# Side-chain replacements in a nanobody against a four helix bundle protein

The target is a four helix bundle protein from the Patescibacteria group.

Target sequence: MIYDVTDPDVYNRAVKALKLVYNLEKQIPNSHFKLRVQLTSAAEGIPAHLAEGFAKRRFVKEWKRFLEIAMGSSDEVITHARVIEILAAHAQYIDKALCQKVIDEYKIISKQINKLRNNWIDYNKK

Starting nanobody, numbered sequentially along the chain: QVQLVESGGGLVQAGGSLRLSCAASGSISNVLLAGWYRQAPGKQRELVAAIFLRSGTFYADSVKGRFTLSRDNAKNTVYLQMNSLKPEDTAVYYCNVYDDPEYWGQGTQVTVSS

Here is the predicted structure of the unmutated complex.
Amino acid sequence: MIYDVTDPDVYNRAVKALKLVYNLEKQIPNSHFKLRVQLTSAAEGIPAHLAEGFAKRRFVKEWKRFLEIAMGSSDEVITHARVIEILAAHAQYIDKALCQKVIDEYKIISKQINKLRNNWIDYNKK
Amino acid sequence: QVQLVESGGGLVQAGGSLRLSCAASGSISNVLLAGWYRQAPGKQRELVAAIFLRSGTFYADSVKGRFTLSRDNAKNTVYLQMNSLKPEDTAVYYCNVYDDPEYWGQGTQVTVSS
């Protein structure tokens, strides 16, 4: 089946997922403010890069470059959320279940971006 | 439902400035992102600038350094200050607010003559 992944489904998912990230960010104390900023910057970058790449999608190399950047940012969110999960073991005000929810959601986002990147050329080269 | 009303478009000579405004009918203080897209004749709609809830900002490379996005949560308004305008900036500019769902304005025409 030819799947048209130029649809904004992953864009919409990445924007909606910001709700989870902002809820987690609120629980990170000021002593870890750099981690808070890194988490939110990585998460906010995903929909921005997806939107910019989509506007340039007729240039396949540019589209794939933005997809790679967005996927890297999604993997950074996962990495930061795992660090926060370790902090949650020692900080009762950090919700470990929310950490896992962020990790799970961004794993899905990364897979969707990767699938979009990998499948694009195959459909357009036939 | 949130209604978005753009204003501030018009005709301007190259090198000139315009300030676009997007007034929202409801609060934008907790929206996930707010920003501007544009669509030139014969082209796809493209992101121009976005501001996220934690104030992360994004600018398309073509406008970086010339355009400044800001928001005034007390007035429920998003602004795009456009300086050093070029003919290639000619487009319909659309306000976008994402609060799940996504809302769009009707667009305002910006025409930059050389």

All structures, and all gains, losses and ties in binding, are computed rather than measured.

## CDR3 and CDR2

According to the prediction, the Y98V variant binds the target better than the starting design. In CDR3, Tyr98 lies against target Tyr11 and Val15 and hydrogen-bonds to Asn12, whereas the smaller valine keeps only the nonpolar contact with Val15. Elsewhere, binder Gln44 gains a contact with target Ile2, while binder Phe58 and Asp100 lose some packing. These changes do not readily explain the gain. The variant becomes the template, the design on which further replacements are made.

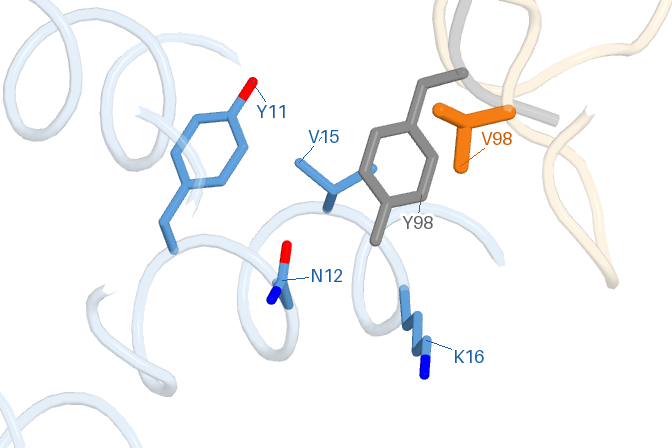
Y98V, with the old side chain in gray, the new one in orange, and target Tyr11, Asn12, Val15 and Lys16 in blue. In every panel, a dashed line is a polar contact in that particular model; the text goes by what most predictions agree on, which may be fewer bonds.

Once T57I/P101R is introduced, the nanobody is predicted to become a far weaker binder. Thr57 in CDR2 only grazes target Ala48, and isoleucine has no lasting partner there. Position 101 in CDR3 makes no stable contact as either proline or arginine. The contacts leave the loss unexplained, and it cannot be assigned to either replacement. Both are dropped.

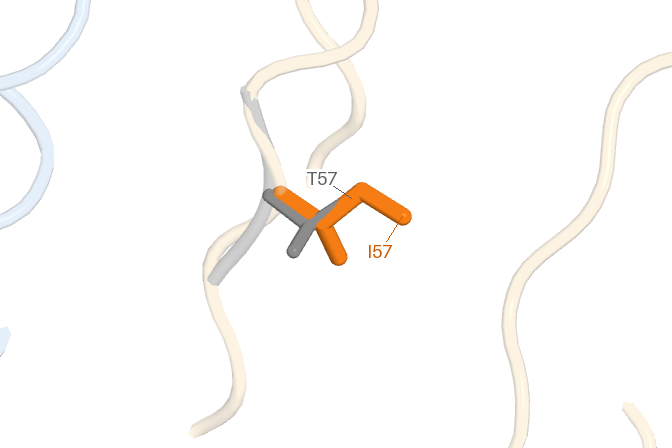
T57I, with no target residue near enough to be drawn.

The S55Y variant is modelled to engage the target far less strongly than the template does. Ser55 in CDR2 just brushes target Glu44, and with tyrosine the binder cannot be placed reliably. One possibility is that this template's binding orientation leaves no room for a large ring. Serine is retained.

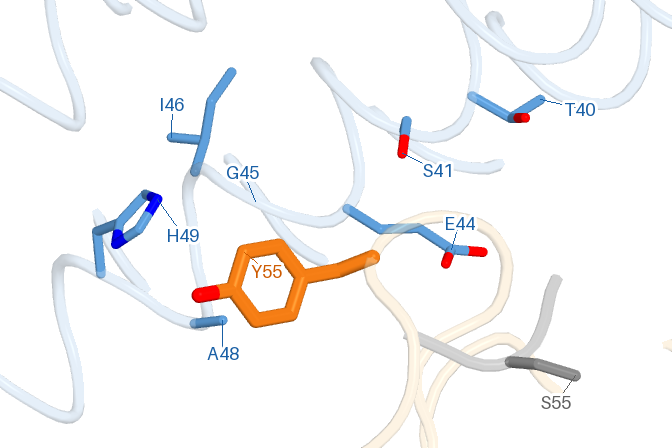
S55Y laid onto the earlier design's pose, near target Thr40, Ser41, Glu44 and Gly45.

The prediction has the F52P variant binding far worse than the template. Phe52 in CDR2 rests against target Leu18, Glu44 and Pro47, while the proline variant yields no dependable complex. Proline removes the aromatic ring from a largely nonpolar patch and may also distort the backbone. The template is unchanged.

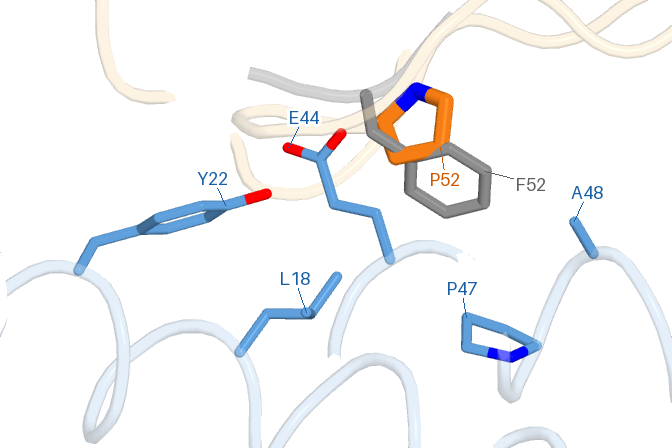
F52P laid onto the earlier design's pose, with target Leu18, Tyr22, Glu44, Pro47 and Ala48.

## CDR1 and CDR2 along the target helices

With L33I/F58H introduced, the nanobody is expected to become a tighter binder. Ile33 in CDR1 touches target Val15, as leucine does. In CDR2, Phe58 lies against target Ala51 and Glu52, whereas His58 meets Ala48 and His49 and hydrogen-bonds to Glu52. The binder shifts, bringing its framework Leu47 onto target Ala51 and Glu52. A ring that can donate a hydrogen bond plausibly suits the nearby carboxylate, although this variant cannot separate the two replacements. Both enter the template.

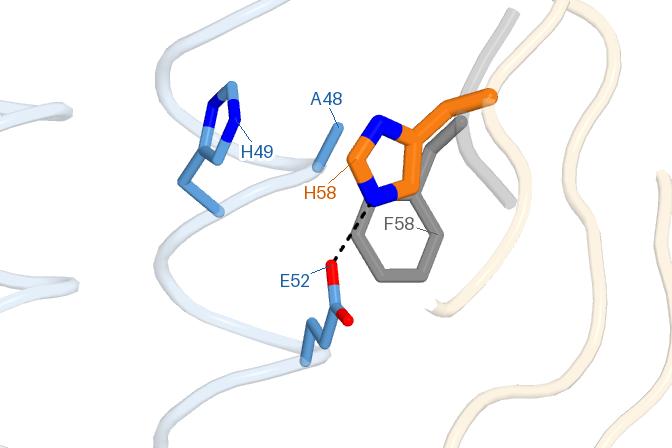
F58H, with the old binder laid onto the new pose, beside target Ala48, His49 and Glu52.

Made on this new background, the S55Y variant is computed to engage the target more strongly than the template does. Ser55 has no persistent contact here. Tyrosine reaches across target Glu25, Val37 and Thr40, hydrogen-bonds to Glu25 and makes a backbone hydrogen bond to Glu44. The neighboring binder Arg54 also gains contacts with target Glu25, Thr40 and Glu44. Since the same replacement fares far worse on the earlier template, the shifted pose probably gives the ring somewhere to fit. Tyr55 is carried forward.

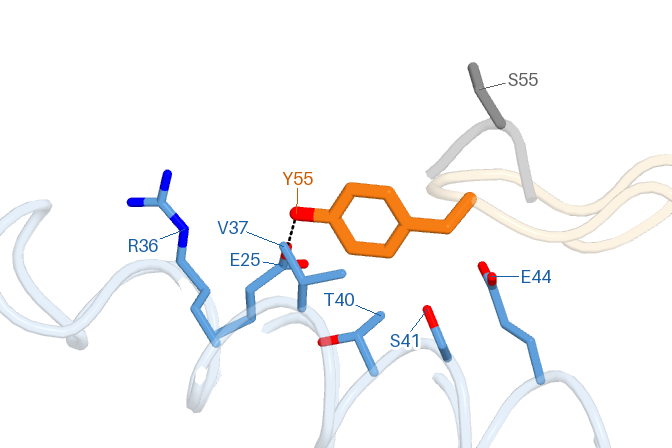
S55Y among target Glu25, Arg36, Val37, Thr40, Ser41 and Glu44.

According to the prediction, the R54K variant binds about as well as the template. Lysine reproduces the contacts of this CDR2 arginine: packing against target Tyr22, Glu25 and Thr40, a salt bridge to Glu25 and a backbone hydrogen bond to Glu44. Either long, positive side chain appears to serve, despite some lost packing at binder Leu32 and Tyr55. The template keeps arginine.

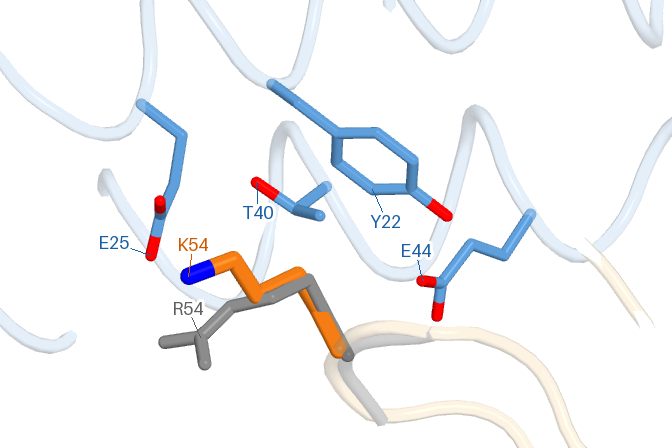
R54K beside target Tyr22, Glu25, Thr40 and Glu44.

Once L32W is introduced, predicted binding becomes far weaker. Leu32 in CDR1 fits against target Val15, Lys19 and Tyr22, and tryptophan keeps only Lys19 and Tyr22. The binder moves, separating its Ile33 from target Val15 and its Phe52 from target Leu18. The bulky indole seems to pry the surrounding nonpolar contacts apart, and leucine stays.

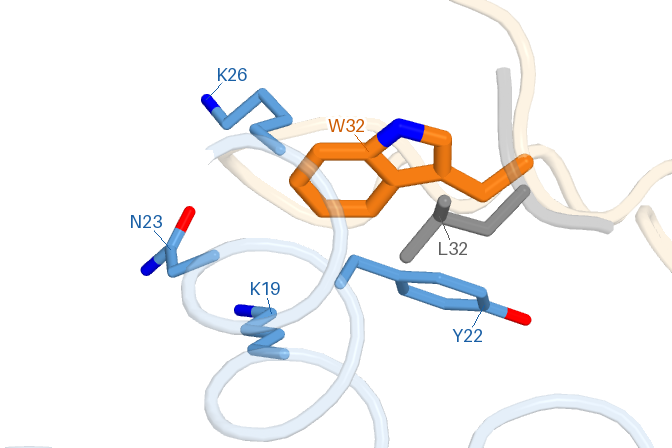
L32W, with the old binder laid onto the new pose, near target Lys19, Tyr22, Asn23 and Lys26.

## CDR2 around target Glu44 and Ala48

The F52L variant is predicted to engage the target far less strongly than the template does. Phe52 now covers target Leu18, Glu44, Pro47 and Ala48, but with leucine no trustworthy arrangement emerges. Hydrophobic character alone appears insufficient, and the patch may need the breadth of a flat ring. Phenylalanine is kept.

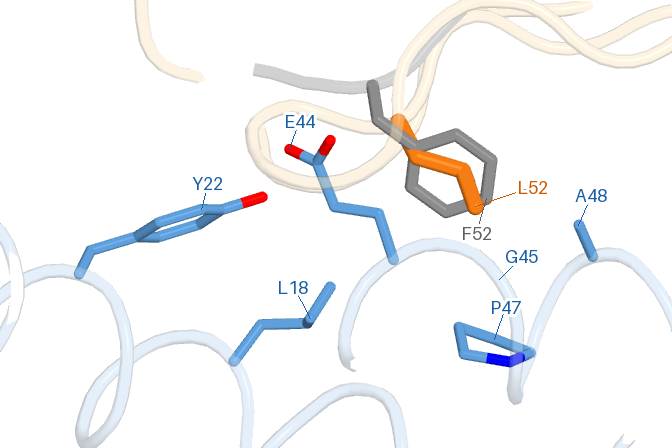
F52L laid onto the earlier design's pose, with target Leu18, Glu44, Pro47 and Ala48.

In the prediction, the R54T variant binds far worse than the template. Threonine still touches target Tyr22 and hydrogen-bonds to Glu44, but it gives up the salt bridge to Glu25 and the packing against Glu25 and Thr40. Together with the tolerance of lysine, this suggests that position 54 needs reach and positive charge. Threonine is not adopted.

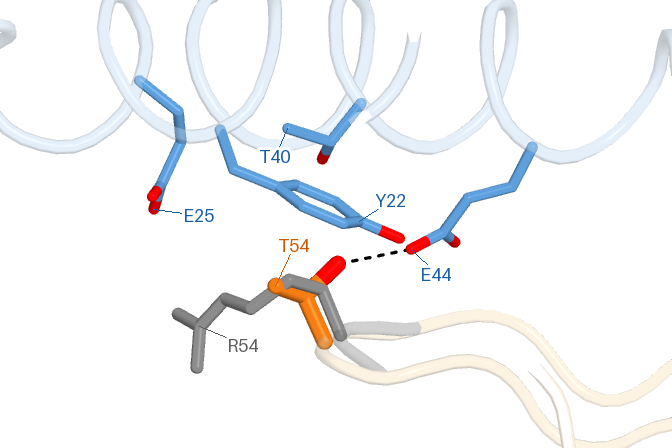
R54T beside target Tyr22, Glu25, Thr40 and Glu44.

With the reversion H58F, the nanobody is expected to become a much weaker binder. His58 contacts target Ala48 and His49 and hydrogen-bonds to Glu52, a bond the phenyl ring cannot make, and the variant's placement is uncertain. This isolates a contribution from histidine in the present template, which keeps it. Earlier designs accommodate Phe58, so the preference may depend on the shifted pose.

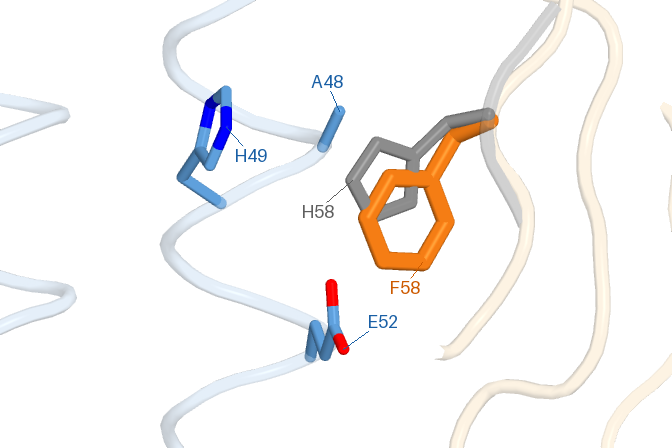
H58F laid onto the earlier design's pose, with target Ala48, His49 and Glu52.

The G56R variant is modelled to engage the target more strongly than the template does. Gly56 offers only a backbone hydrogen bond to target Glu44. Arginine preserves it and also lies along target Glu44 and Gly45, although binder Leu32 loses touch with target Val15. No salt bridge appears, so added packing is the likelier source of the gain. Arg56 joins the template.

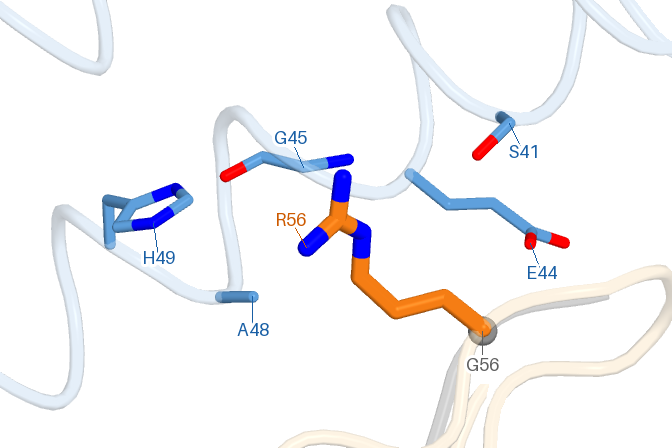
G56R near target Ser41, Glu44, Gly45, Ala48 and His49.

According to the prediction, the Y55G variant binds worse than the template. Glycine retains none of the tyrosine's contacts with target Glu25, Val37, Thr40 and Glu44. Binder Arg54 and Arg56 also lose their backbone hydrogen bonds to target Glu44, which suggests that the ring helps seat this whole stretch of CDR2. Tyrosine remains.

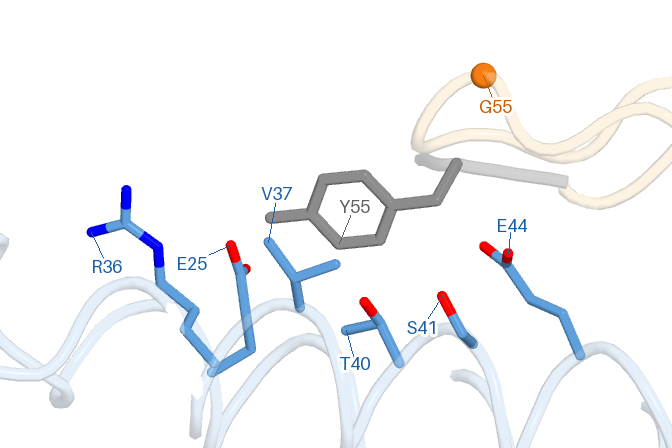
Y55G with target Glu25, Val37, Thr40 and Glu44.

Once F52T is introduced, computed binding becomes far weaker. The ring that spans target Leu18, Glu44, Pro47 and Ala48 gives way to a small polar group, and the binder finds no well-defined position. As with proline and leucine, the loss of aromatic surface is a likely cause. The template keeps Phe52.

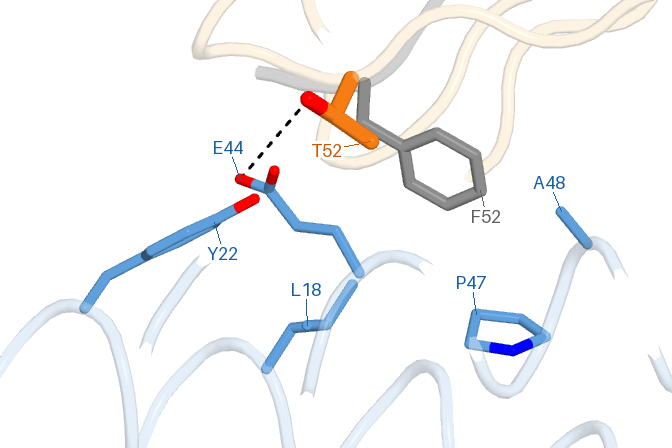
F52T laid onto the earlier design's pose, with target Leu18, Tyr22, Glu44, Pro47 and Ala48.

## The surface around target Tyr22

The L32N variant is predicted to engage the target far less strongly than the template does. Leu32 leans on target Lys19 and Tyr22, whereas asparagine holds no lasting contact. The salt bridge from binder Asp100 to target Lys19 also disappears. A polar amide is presumably a poor partner for an aromatic ring and the aliphatic part of a lysine, and the replacement is discarded.

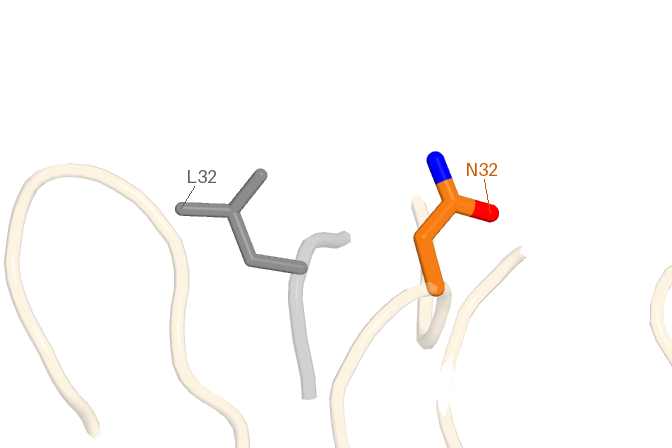
L32N, with the old binder laid onto the new pose and no target residue near enough to be drawn.

The prediction has the L53K variant binding far worse than the template. In CDR2, lysine keeps the leucine's contact with target Tyr22 and adds a salt bridge to Glu25 and a backbone hydrogen bond to Glu44. CDR1 gains some packing, but binder Phe52 parts from target Leu18 and Pro47, and binder Leu47 from target Glu52. The disturbance at Phe52 may outweigh the new bonds, particularly as binder Arg54 already pairs with target Glu25. Leucine is retained.

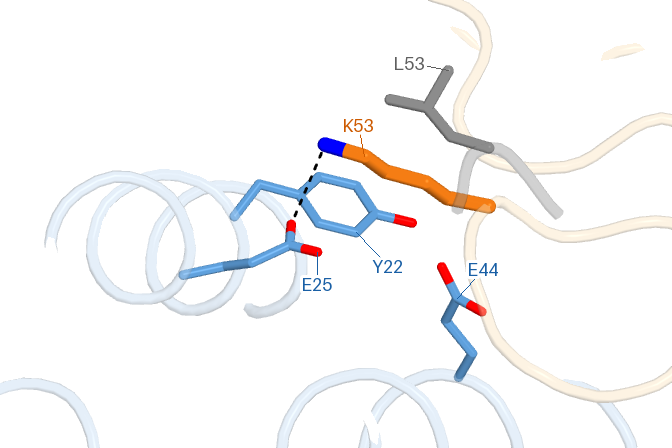
L53K beside target Tyr22, Glu25 and Glu44.

## The whole interface

The best design carries L33I/S55Y/G56R/F58H/Y98V and is predicted to bind far better than the starting nanobody, with a confidently modelled interface.

Final sequence: QVQLVESGGGLVQAGGSLRLSCAASGSISNVLIAGWYRQAPGKQRELVAAIFLRYRTHYADSVKGRFTLSRDNAKNTVYLQMNSLKPEDTAVYYCNVVDDPEYWGQGTQVTVSS

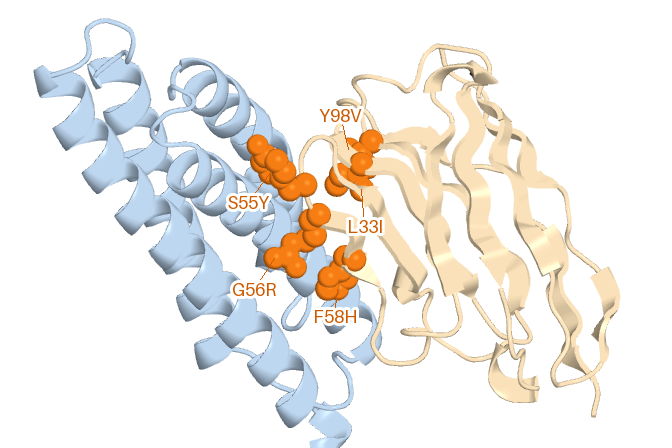
The final complex, with the target in pale blue, the binder in pale orange and the side chains that differ from the start as orange spheres.

The predictions favor a binder whose CDR2 carries most of the interface. They call for phenylalanine at binder position 52, over target Leu18, Pro47 and Ala48, and a long, positive side chain at 54, paired with target Glu25. They also favor Tyr55 across target Val37 and Thr40, Arg56 along target Glu44 and Gly45, and His58 bonded to target Glu52. These preferences are linked, since Tyr55 helps only once L33I/F58H is present.

Around this core, nonpolar side chains of moderate size fare best: leucines at binder positions 32 and 53 against target Tyr22, and Ile33 and Val98 against target Val15, although isoleucine's own contribution is untested. The predictions argue against removing the ring at binder position 52 or 55, a short neutral residue at 54, a bulky or polar one at 32, lysine at 53, a return to phenylalanine at 58, and the T57I/P101R pair. Added polar bonds appear to be a poor trade when they loosen the nonpolar packing around binder Phe52.